# Minibinder swaps against a Streptomyces putative response regulator

A glycine within a helix is the most distinctive residue of this site on a putative response regulator from Streptomyces. Having no side chain, it leaves room for a binder to lie close against the helix, among small hydrophobic neighbors. The binder here is a helical miniprotein of 71 residues. Every structure and every effect on binding described below comes from computation, with nothing measured at the bench.

Target sequence, possibly one domain of the protein: MEATSTGKSRNPVPDPSVTVSVHGPDPLARAGVVRHLDQQPSVELTHRTGTVAVMLAERLDARAGAELRHLVRGGRQRVVLVAGELREAELLTVMEYGVRAVLWQHRTTPRRLLRAVHRAARAERGEPCGVDRRLTDLFPR

Starting binder sequence: MIETISDKEFKIELRKAFSKKNSKDAIKQILFFLRFLFPDEVFEKIAEKMKTATNYEDVLKAVQEVEEEEN

The predicted pose of the binder on its target:
Amino acid sequence: MEATSTGKSRNPVPDPSVTVSVHGPDPLARAGVVRHLDQQPSVELTHRTGTVAVMLAERLDARAGAELRHLVRGGRQRVVLVAGELREAELLTVMEYGVRAVLWQHRTTPRRLLRAVHRAARAERGEPCGVDRRLTDLFPR
Amino acid sequence: MIETISDKEFKIELRKAFSKKNSKDAIKQILFFLRFLFPDEVFEKIAEKMKTATNYEDVLKAVQEVEEEEN
């Protein structure tokens, strides 16, 4: 009967900063994300391997795909992909790579990105990839 | 006036976007960046003016016009 459940969590967690690296071929997209995350006390940006890697790719061309595969390789980082256009086959491929979240560029706000970063950092229990609920935006009629 | 740390860098990257991509792709990337700079209400006004933008100057004009309305 009652399916909602959400107890509010009252754990006052001292929030260690999440180490984040930002990747992708588009300098403006990176600059916007870097600027936002640099302002967040809960995030520490790095040029090296962090806990979370944010990959920005308007299109998943061969170069972006290779970079994405490199980022997920070995399981060292939790990857959040912010994507512009993915065909269904490309989305399935990305999920098989093991990215922790896929966000759609046109729906990604600073708040949503920060939330996805923290969720990815916590996703340790074999939690499946989080994909934005608007999958129908990928399959126009 | 844009009060960003990198106003000079913004203009440089804006020009690069238009030089490397067709206008539609450049505009999409610029909109993603601008969403991270402005409150939602301000961003939506800029985005509306950018619907007809095709070049660097159109984008700067759209941002400038919305900033003037804010004052």
């Amino acid at each position: 009967m009652e399916a909602t459940s959400t107890g509010k969590s009252r754990n006052p967690v001292p929030d260690p900063s999440v180490t984040v690296s930002v990747h992708g071929p588009d300098p403006l997209a990176r600059a916007g994300v870097v600027r936002h995350l640099d302002q967040q006390p809960s995030v520490e940006l790095t040029h090296r391997t962090g806990t979370v890697a944010v990959m920005l790719a308007e299109r998943l061309d061969a170069r972006a795909g290779a970079e994405l595969r490199h980022l997920v390789r070995g399981g060292r980082q939790r990857v959040v992909l912010v994507a512009g256009e993915l065909r269904e086959a490309e989305l399935l491929t990305v999920m098989e790579y093991g990215v922790r979240a896929v966000l759609w560029q046109h729906r990604t706000t600073p708040r949503r990105l920060l939330r996805a970063v923290h969720r990815a950092a916590r996703a340790e229990r074999g939690e499946p990839c989080g994909v934005d609920r608007r999958l129908t935006d990928l399959f126009p009629r | 006036m844009i009060e960003t740390i990198s106003d000079k860098e913004f203009k440089i990257e804006l020009r690069k976007a238009f030089s490397k991509k067709n206008s539609k792709d450049a505009i999409k990337q610029i909109l993603f960046f601008l969403r991270f700079l402005f409150p939602d209400e301000v961003f939506e006004k800029i985005a509306e003016k950018m619907k007809t933008a095709t070049n660097y100057e159109d984008v700067l004009k759209a941002v400038q016009e919305v900033e003037e309305e804010e004052n």

The glycine is target G32. The site also takes in target P27, L28, A29, A31, V33, R35 and H36 along the same helical stretch, L56 and V82 on strands, the acidic loop residues D26 and E58, and a segment running from Q105 to L113. The starting binder meets it mainly with helix 2, which carries F32, F33 and F36.

Swaps always refer to the binder. Each mutant is built on the best design so far, called the reference, and compared with it. Both chains have an R35, so that residue is always labelled by chain.

## F36M

Binder F36, on helix 2, rests against target G32, V33, H36, T109, P110 and L113. Replacing it with methionine is expected to enhance affinity, and the mutant becomes the reference.

M36 covers most of the same patch, giving up L113 and picking up T108, while binder F32 now reaches target L56. A flexible, unbranched side chain probably fits this surface better than a rigid ring, and may let the neighboring phenylalanine settle further in.

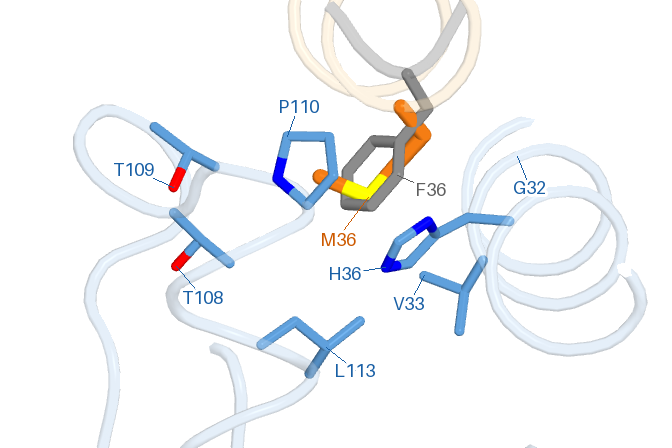
F36M beside target G32, V33, H36, T108, T109, P110 and L113, with the old side chain in gray, the new one in orange and target residues in blue. Only one of the repeated predictions is pictured each time, with dashes for its possible hydrogen bonds; the text follows the consensus of the predictions, so the two can differ.

## T4M

Binder T4 lies in the N-terminal loop and only grazes target R35. With methionine there, the mutant scores about level with the reference and is set aside.

M4 lies against target D38. An acidic residue offers little to a hydrophobic side chain, which may be why the new contact makes no difference.

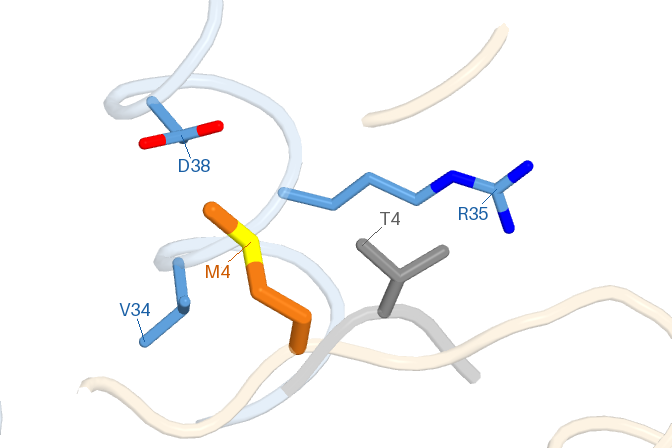
T4M with target V34, R35 and D38.

## R35Q

Binder R35, on helix 2, leans on target T109. The swap to glutamine is expected to hurt, so the arginine stays.

The mutant has no reliably predicted pose, and its contacts cannot be read. Glutamine is polar but shorter and uncharged, suggesting that the reach or the charge of arginine matters here.

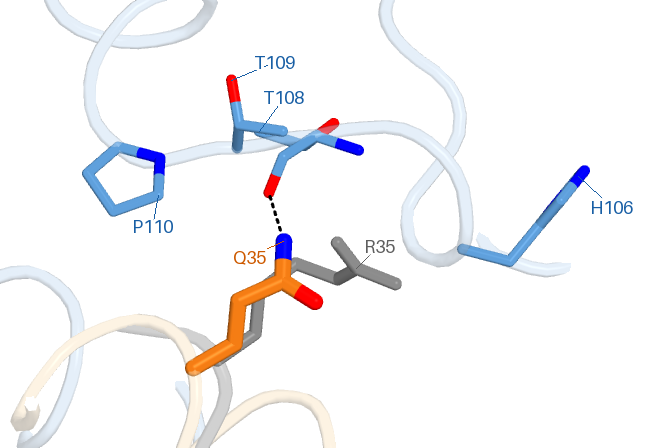
R35Q with target H106, T108, T109 and P110.

## E13Y

Binder E13 sits on helix 1, against target P27 and L28. A tyrosine in its place underperforms in silico and is not kept.

No dependable placement emerges for this mutant. Although the partners are hydrophobic, glutamate may suit them well, laying its methylene groups against them while its charged tip stays in water. A bulky ring could not do the same.

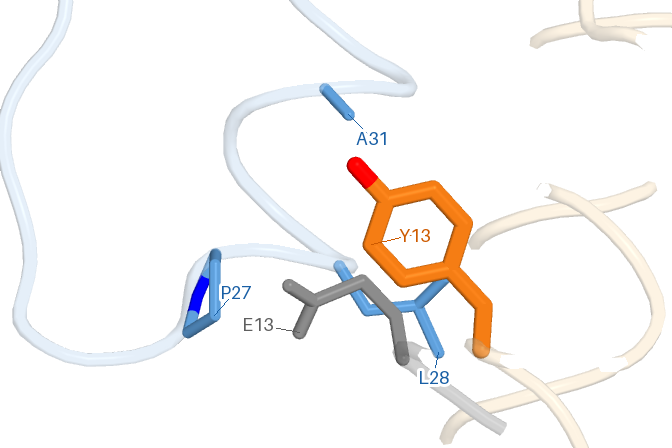
E13Y with target P27, L28 and A31.

## I5L

Binder I5, in the N-terminal loop, makes only glancing contact with target L28, A31 and R35. Leucine leaves predicted affinity essentially unchanged, and the reference stands.

L5 settles on target A31, while the salt bridge from binder K28 to target E85 disappears. These changes may offset each other, or both may be too peripheral to matter.

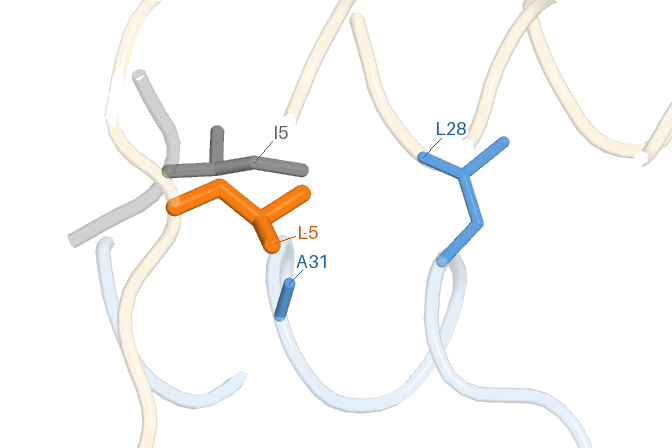
I5L with target L28 and A31.

## F32L

Binder F32 projects from helix 2 into a pocket lined by target A29, V33, L56, V82, Q105 and T108. Changing it to leucine is expected to reduce affinity sharply, and the swap is dropped.

The binder can no longer be placed with confidence. Leucine is hydrophobic too, so the pocket probably depends on the particular size and flat shape of the phenyl ring, which spans from the target's helix to its strands.

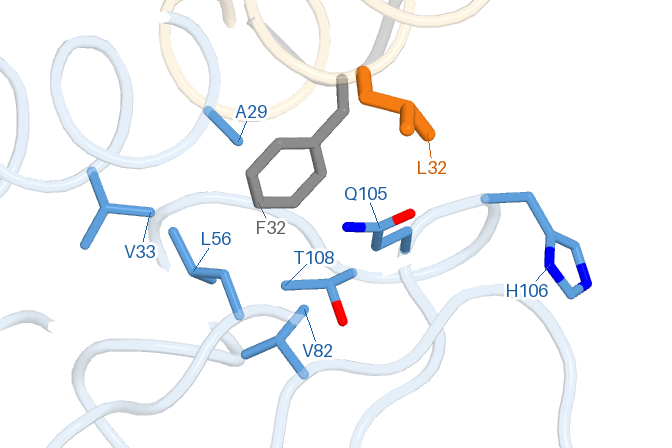
F32L with target A29, V33, L56, V82, Q105, H106 and T108.

## R35Y

This mutant puts tyrosine in place of binder R35, the residue that lies against target T109. It scores far below the reference and is discarded.

Its binding pose is uncertain. Neither a shorter amide nor a large aromatic ring substitutes for arginine, which points to a need for a long, flexible, positively charged side chain.

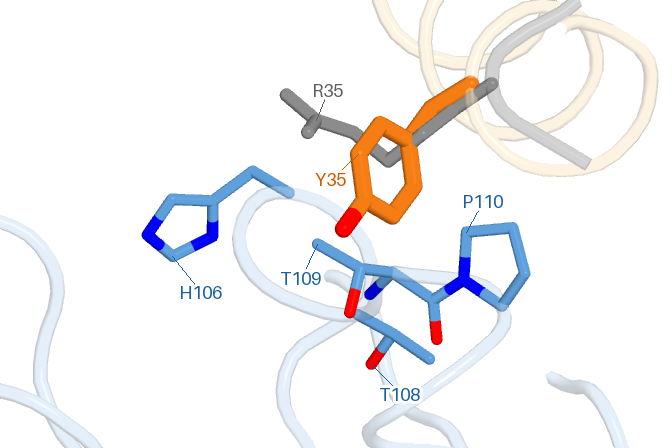
R35Y, laid onto the earlier design's pose, with target H106, T108, T109 and P110.

## M36S

Binder M36 covers target G32, V33, H36, T108, T109 and P110. Serine at this position is expected to hurt badly, so methionine remains.

The prediction does not settle on a trustworthy complex. Phenylalanine and methionine can both fill the space above the glycine, whereas a small, polar serine would presumably leave a gap in the middle of the interface.

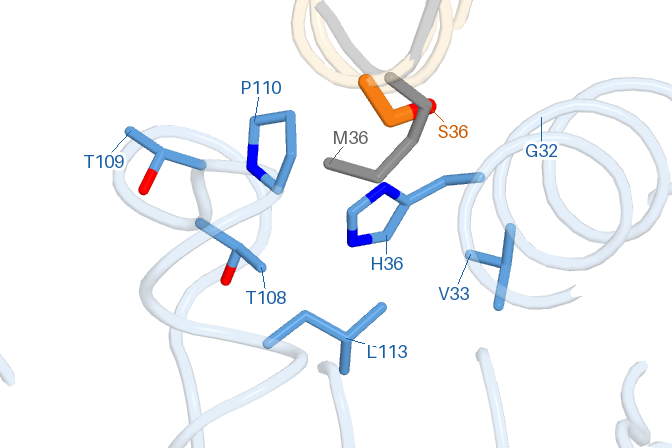
M36S, laid onto the earlier design's pose, with target G32, V33, H36, T108, T109, P110 and L113.

## I30L

Binder I30, on helix 2, just brushes target L28. The leucine mutant performs about the same in silico and is not carried forward.

L30 makes firmer contact with target L28, but binder E13 loses touch with P27. The swap seems to redistribute packing around this corner without adding to it overall.

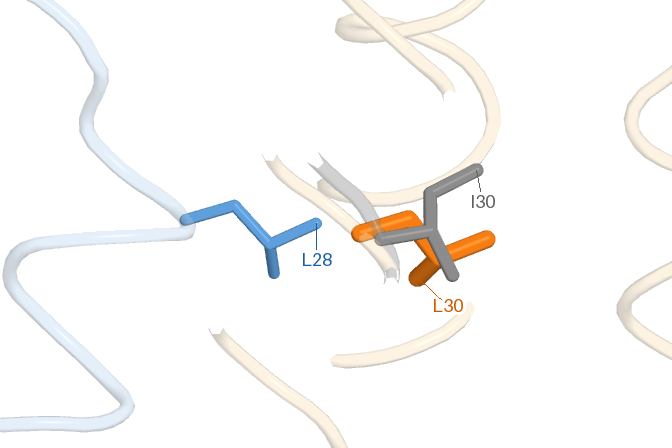
I30L with target L28.

## D40E

Binder D40, on helix 3, forms a salt bridge with target R111. Lengthening it to glutamate is expected to help, and this mutant takes over as the reference.

E40 has no persistent contact with the target, so the contacts do not explain the gain. Glutamate generally favors helices more than aspartate does, and the benefit could lie within the binder. The bridge to R111 appears dispensable.

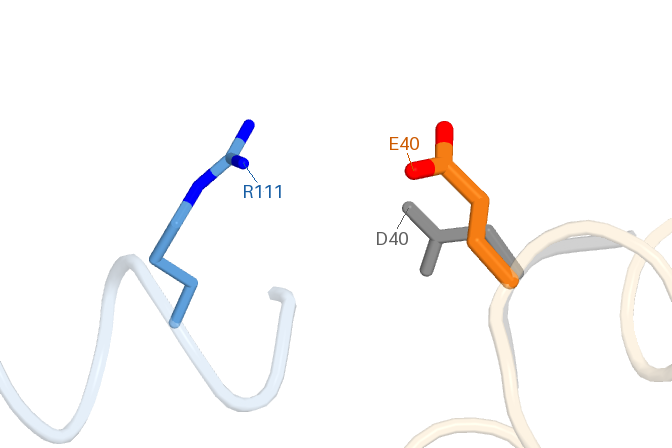
D40E with target R111.

## F32Y, R35M and M36I

Three helix 2 residues change together. Binder F32 fills the pocket around target V33, L56 and V82, and M36 lies over target G32. Binder R35, besides touching T109, hydrogen bonds to the backbone of target H106 in the current reference. The triple mutant underperforms by a wide margin in silico, and none of its swaps is kept.

There is no credible pose, and the loss cannot be assigned to any one swap. Tyrosine could push a hydroxyl into a largely nonpolar pocket, methionine cannot donate arginine's hydrogen bond, and isoleucine is shorter than methionine and branches near the backbone.

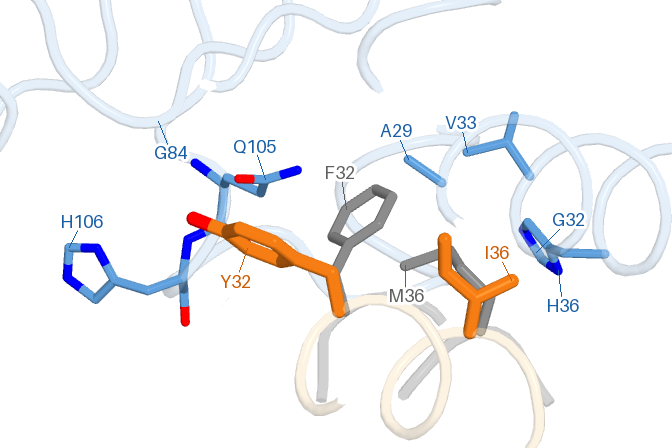
M36I and F32Y, laid onto the earlier design's pose, with target A29, G32, V33, H36, G84, Q105 and H106.

## K21I

Binder K21, in the loop before helix 2, forms salt bridges with target D26 and E58. Isoleucine here is expected to reduce affinity greatly and is not adopted.

I21 finds no lasting partner on the target, and binder Q29 loses its contact with E58. The likely cause is that the acidic pair is left without this complementary charge.

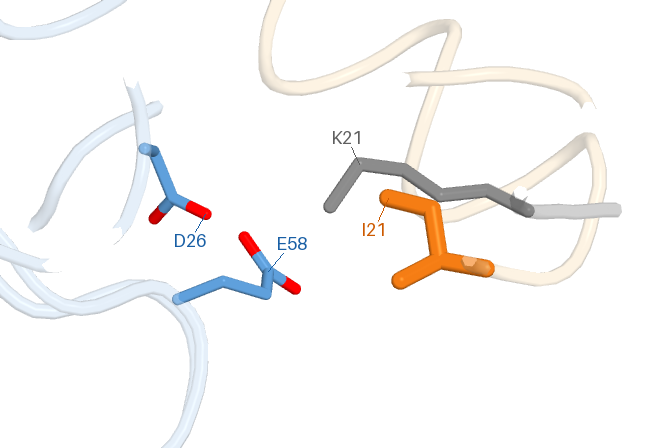
K21I with target D26 and E58.

## K21R

The same lysine, paired with target D26 and E58, is now exchanged for arginine. The mutant scores above the reference and replaces it.

R21 keeps the salt bridges and also packs against E58. Its broad guanidinium group probably engages the neighboring carboxylates better than lysine's compact amine. The gain comes even though binder F10 leaves target L28 and the bridges from binder D25 to target R59 and binder K28 to target E85 are lost, which suggests that those contacts matter less.

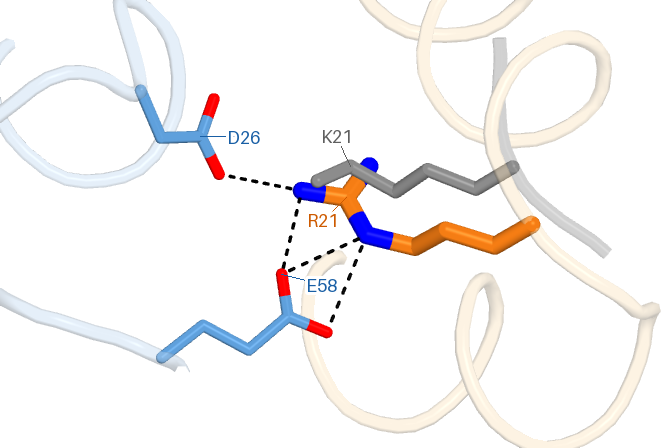
K21R with target D26 and E58.

## I2P, F10S and E44Q

Binder I2, in the N-terminal loop, skims target V34, while F10 on helix 1 and E44 on helix 3 have no consistent target contact. Together, the three swaps are expected to enhance affinity, and all pass into the new reference.

P2 and Q44 make no stable contact, but S10 hydrogen bonds to target R35. That arginine also gains a hydrogen bond from the backbone of binder T4 and a salt bridge with binder D7. Binder L14 reaches target L28, while binder I5 leaves A31 and binder F32 leaves L56. The N-terminal region seems to reorganize around target R35, although no single swap can be given the credit.

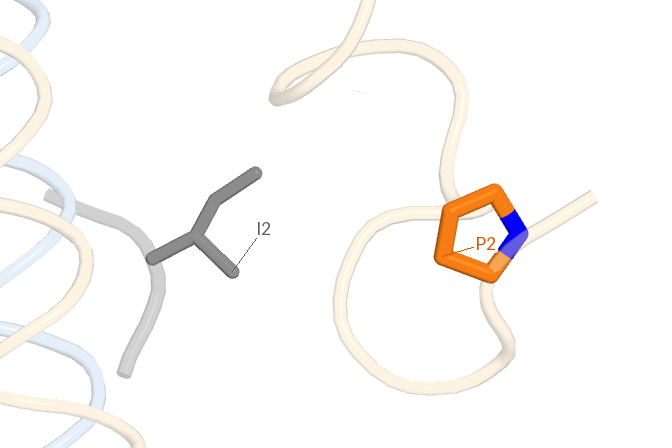
I2P, with the old binder laid onto the new pose and no target residue close enough to be drawn.

## S10T

Binder S10, hydrogen bonded to target R35, gains a methyl group by becoming threonine. This mutant outperforms the reference in silico and is carried forward.

T10 only lightly touches target R35, so the serine's hydrogen bond appears unnecessary. Elsewhere, binder F32 regains target L56, binder R21 again packs on E58, and binder D25 is no longer close to the like charge of target E58. The benefit may come from a small shift in how the whole binder sits.

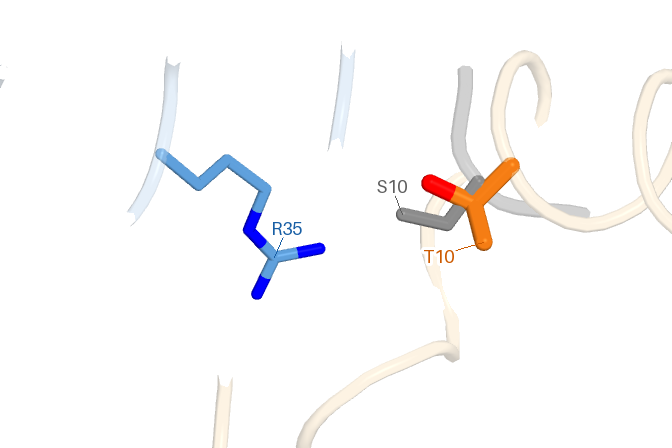
S10T with target R35.

## E13I

Binder E13, still lying against target P27 and L28, is swapped for isoleucine. The change is expected to hurt severely, and the reference is retained.

I13 touches L28 but not P27, and binder D25 is once more near target E58, where the negative charges would repel. Since tyrosine also scores below glutamate, hydrophobic neighbors evidently do not guarantee a benefit from a more hydrophobic residue. The slender shape of glutamate, or its charge, may help to position helix 1.

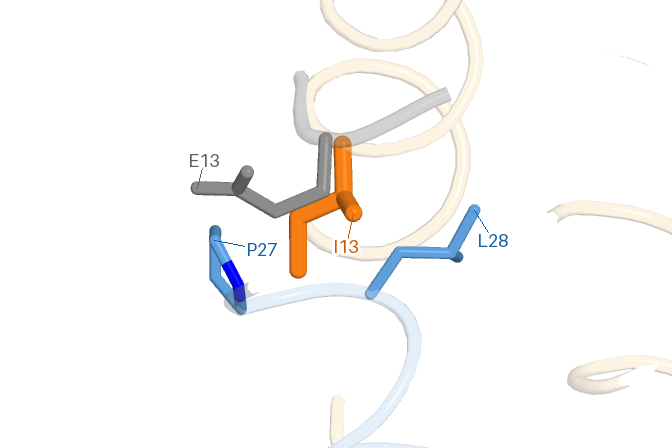
E13I with target P27 and L28.

## The best design

The best design is the S10T mutant, which differs from the start by I2P, F10T, K21R, F36M, D40E and E44Q. It scores far above the starting binder, and its interface is predicted with confidence.

Final binder sequence: MPETISDKETKIELRKAFSKRNSKDAIKQILFFLRMLFPEEVFQKIAEKMKTATNYEDVLKAVQEVEEEEN

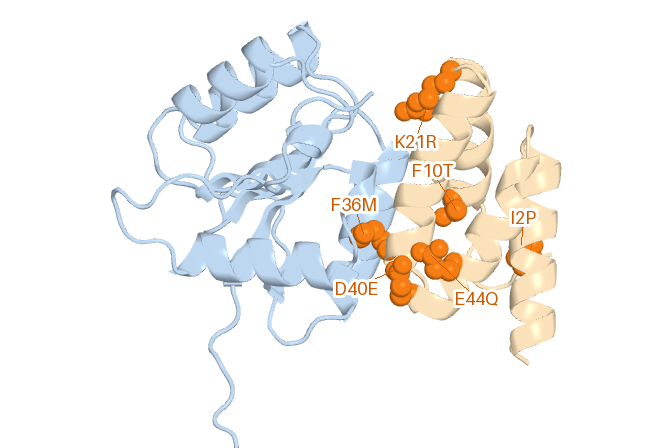
The whole final complex, with the target in pale blue, the binder in pale orange and the side chains that differ from the start as orange spheres.

## What this target wants from a binder

The predictions favor a hydrophobic center on binder helix 2: phenylalanine at 32 for the pocket around target V33, L56 and V82, and a long, flexible methionine at 36 over target G32. Binder F33 adjoins them on target L28, A31 and G32, though no mutant tests it.

Around that center, they favor charged residues. Arginine at binder 21 pairs with target D26 and E58, arginine at 35 reaches T109 and the H106 backbone, and glutamate at 13 lies against P27 and L28. Target R35 is met by binder D7, L37 and the T4 backbone, with threonine preferred to serine at nearby position 10.

The swaps predicted to be worth avoiding are those that shrink the side chain at 32 or 36, remove the positive charge at 21 or 35, or put a hydrophobic or aromatic residue at 13. Extra packing from positions 4, 5 and 30 brings no expected gain in the mutants tried.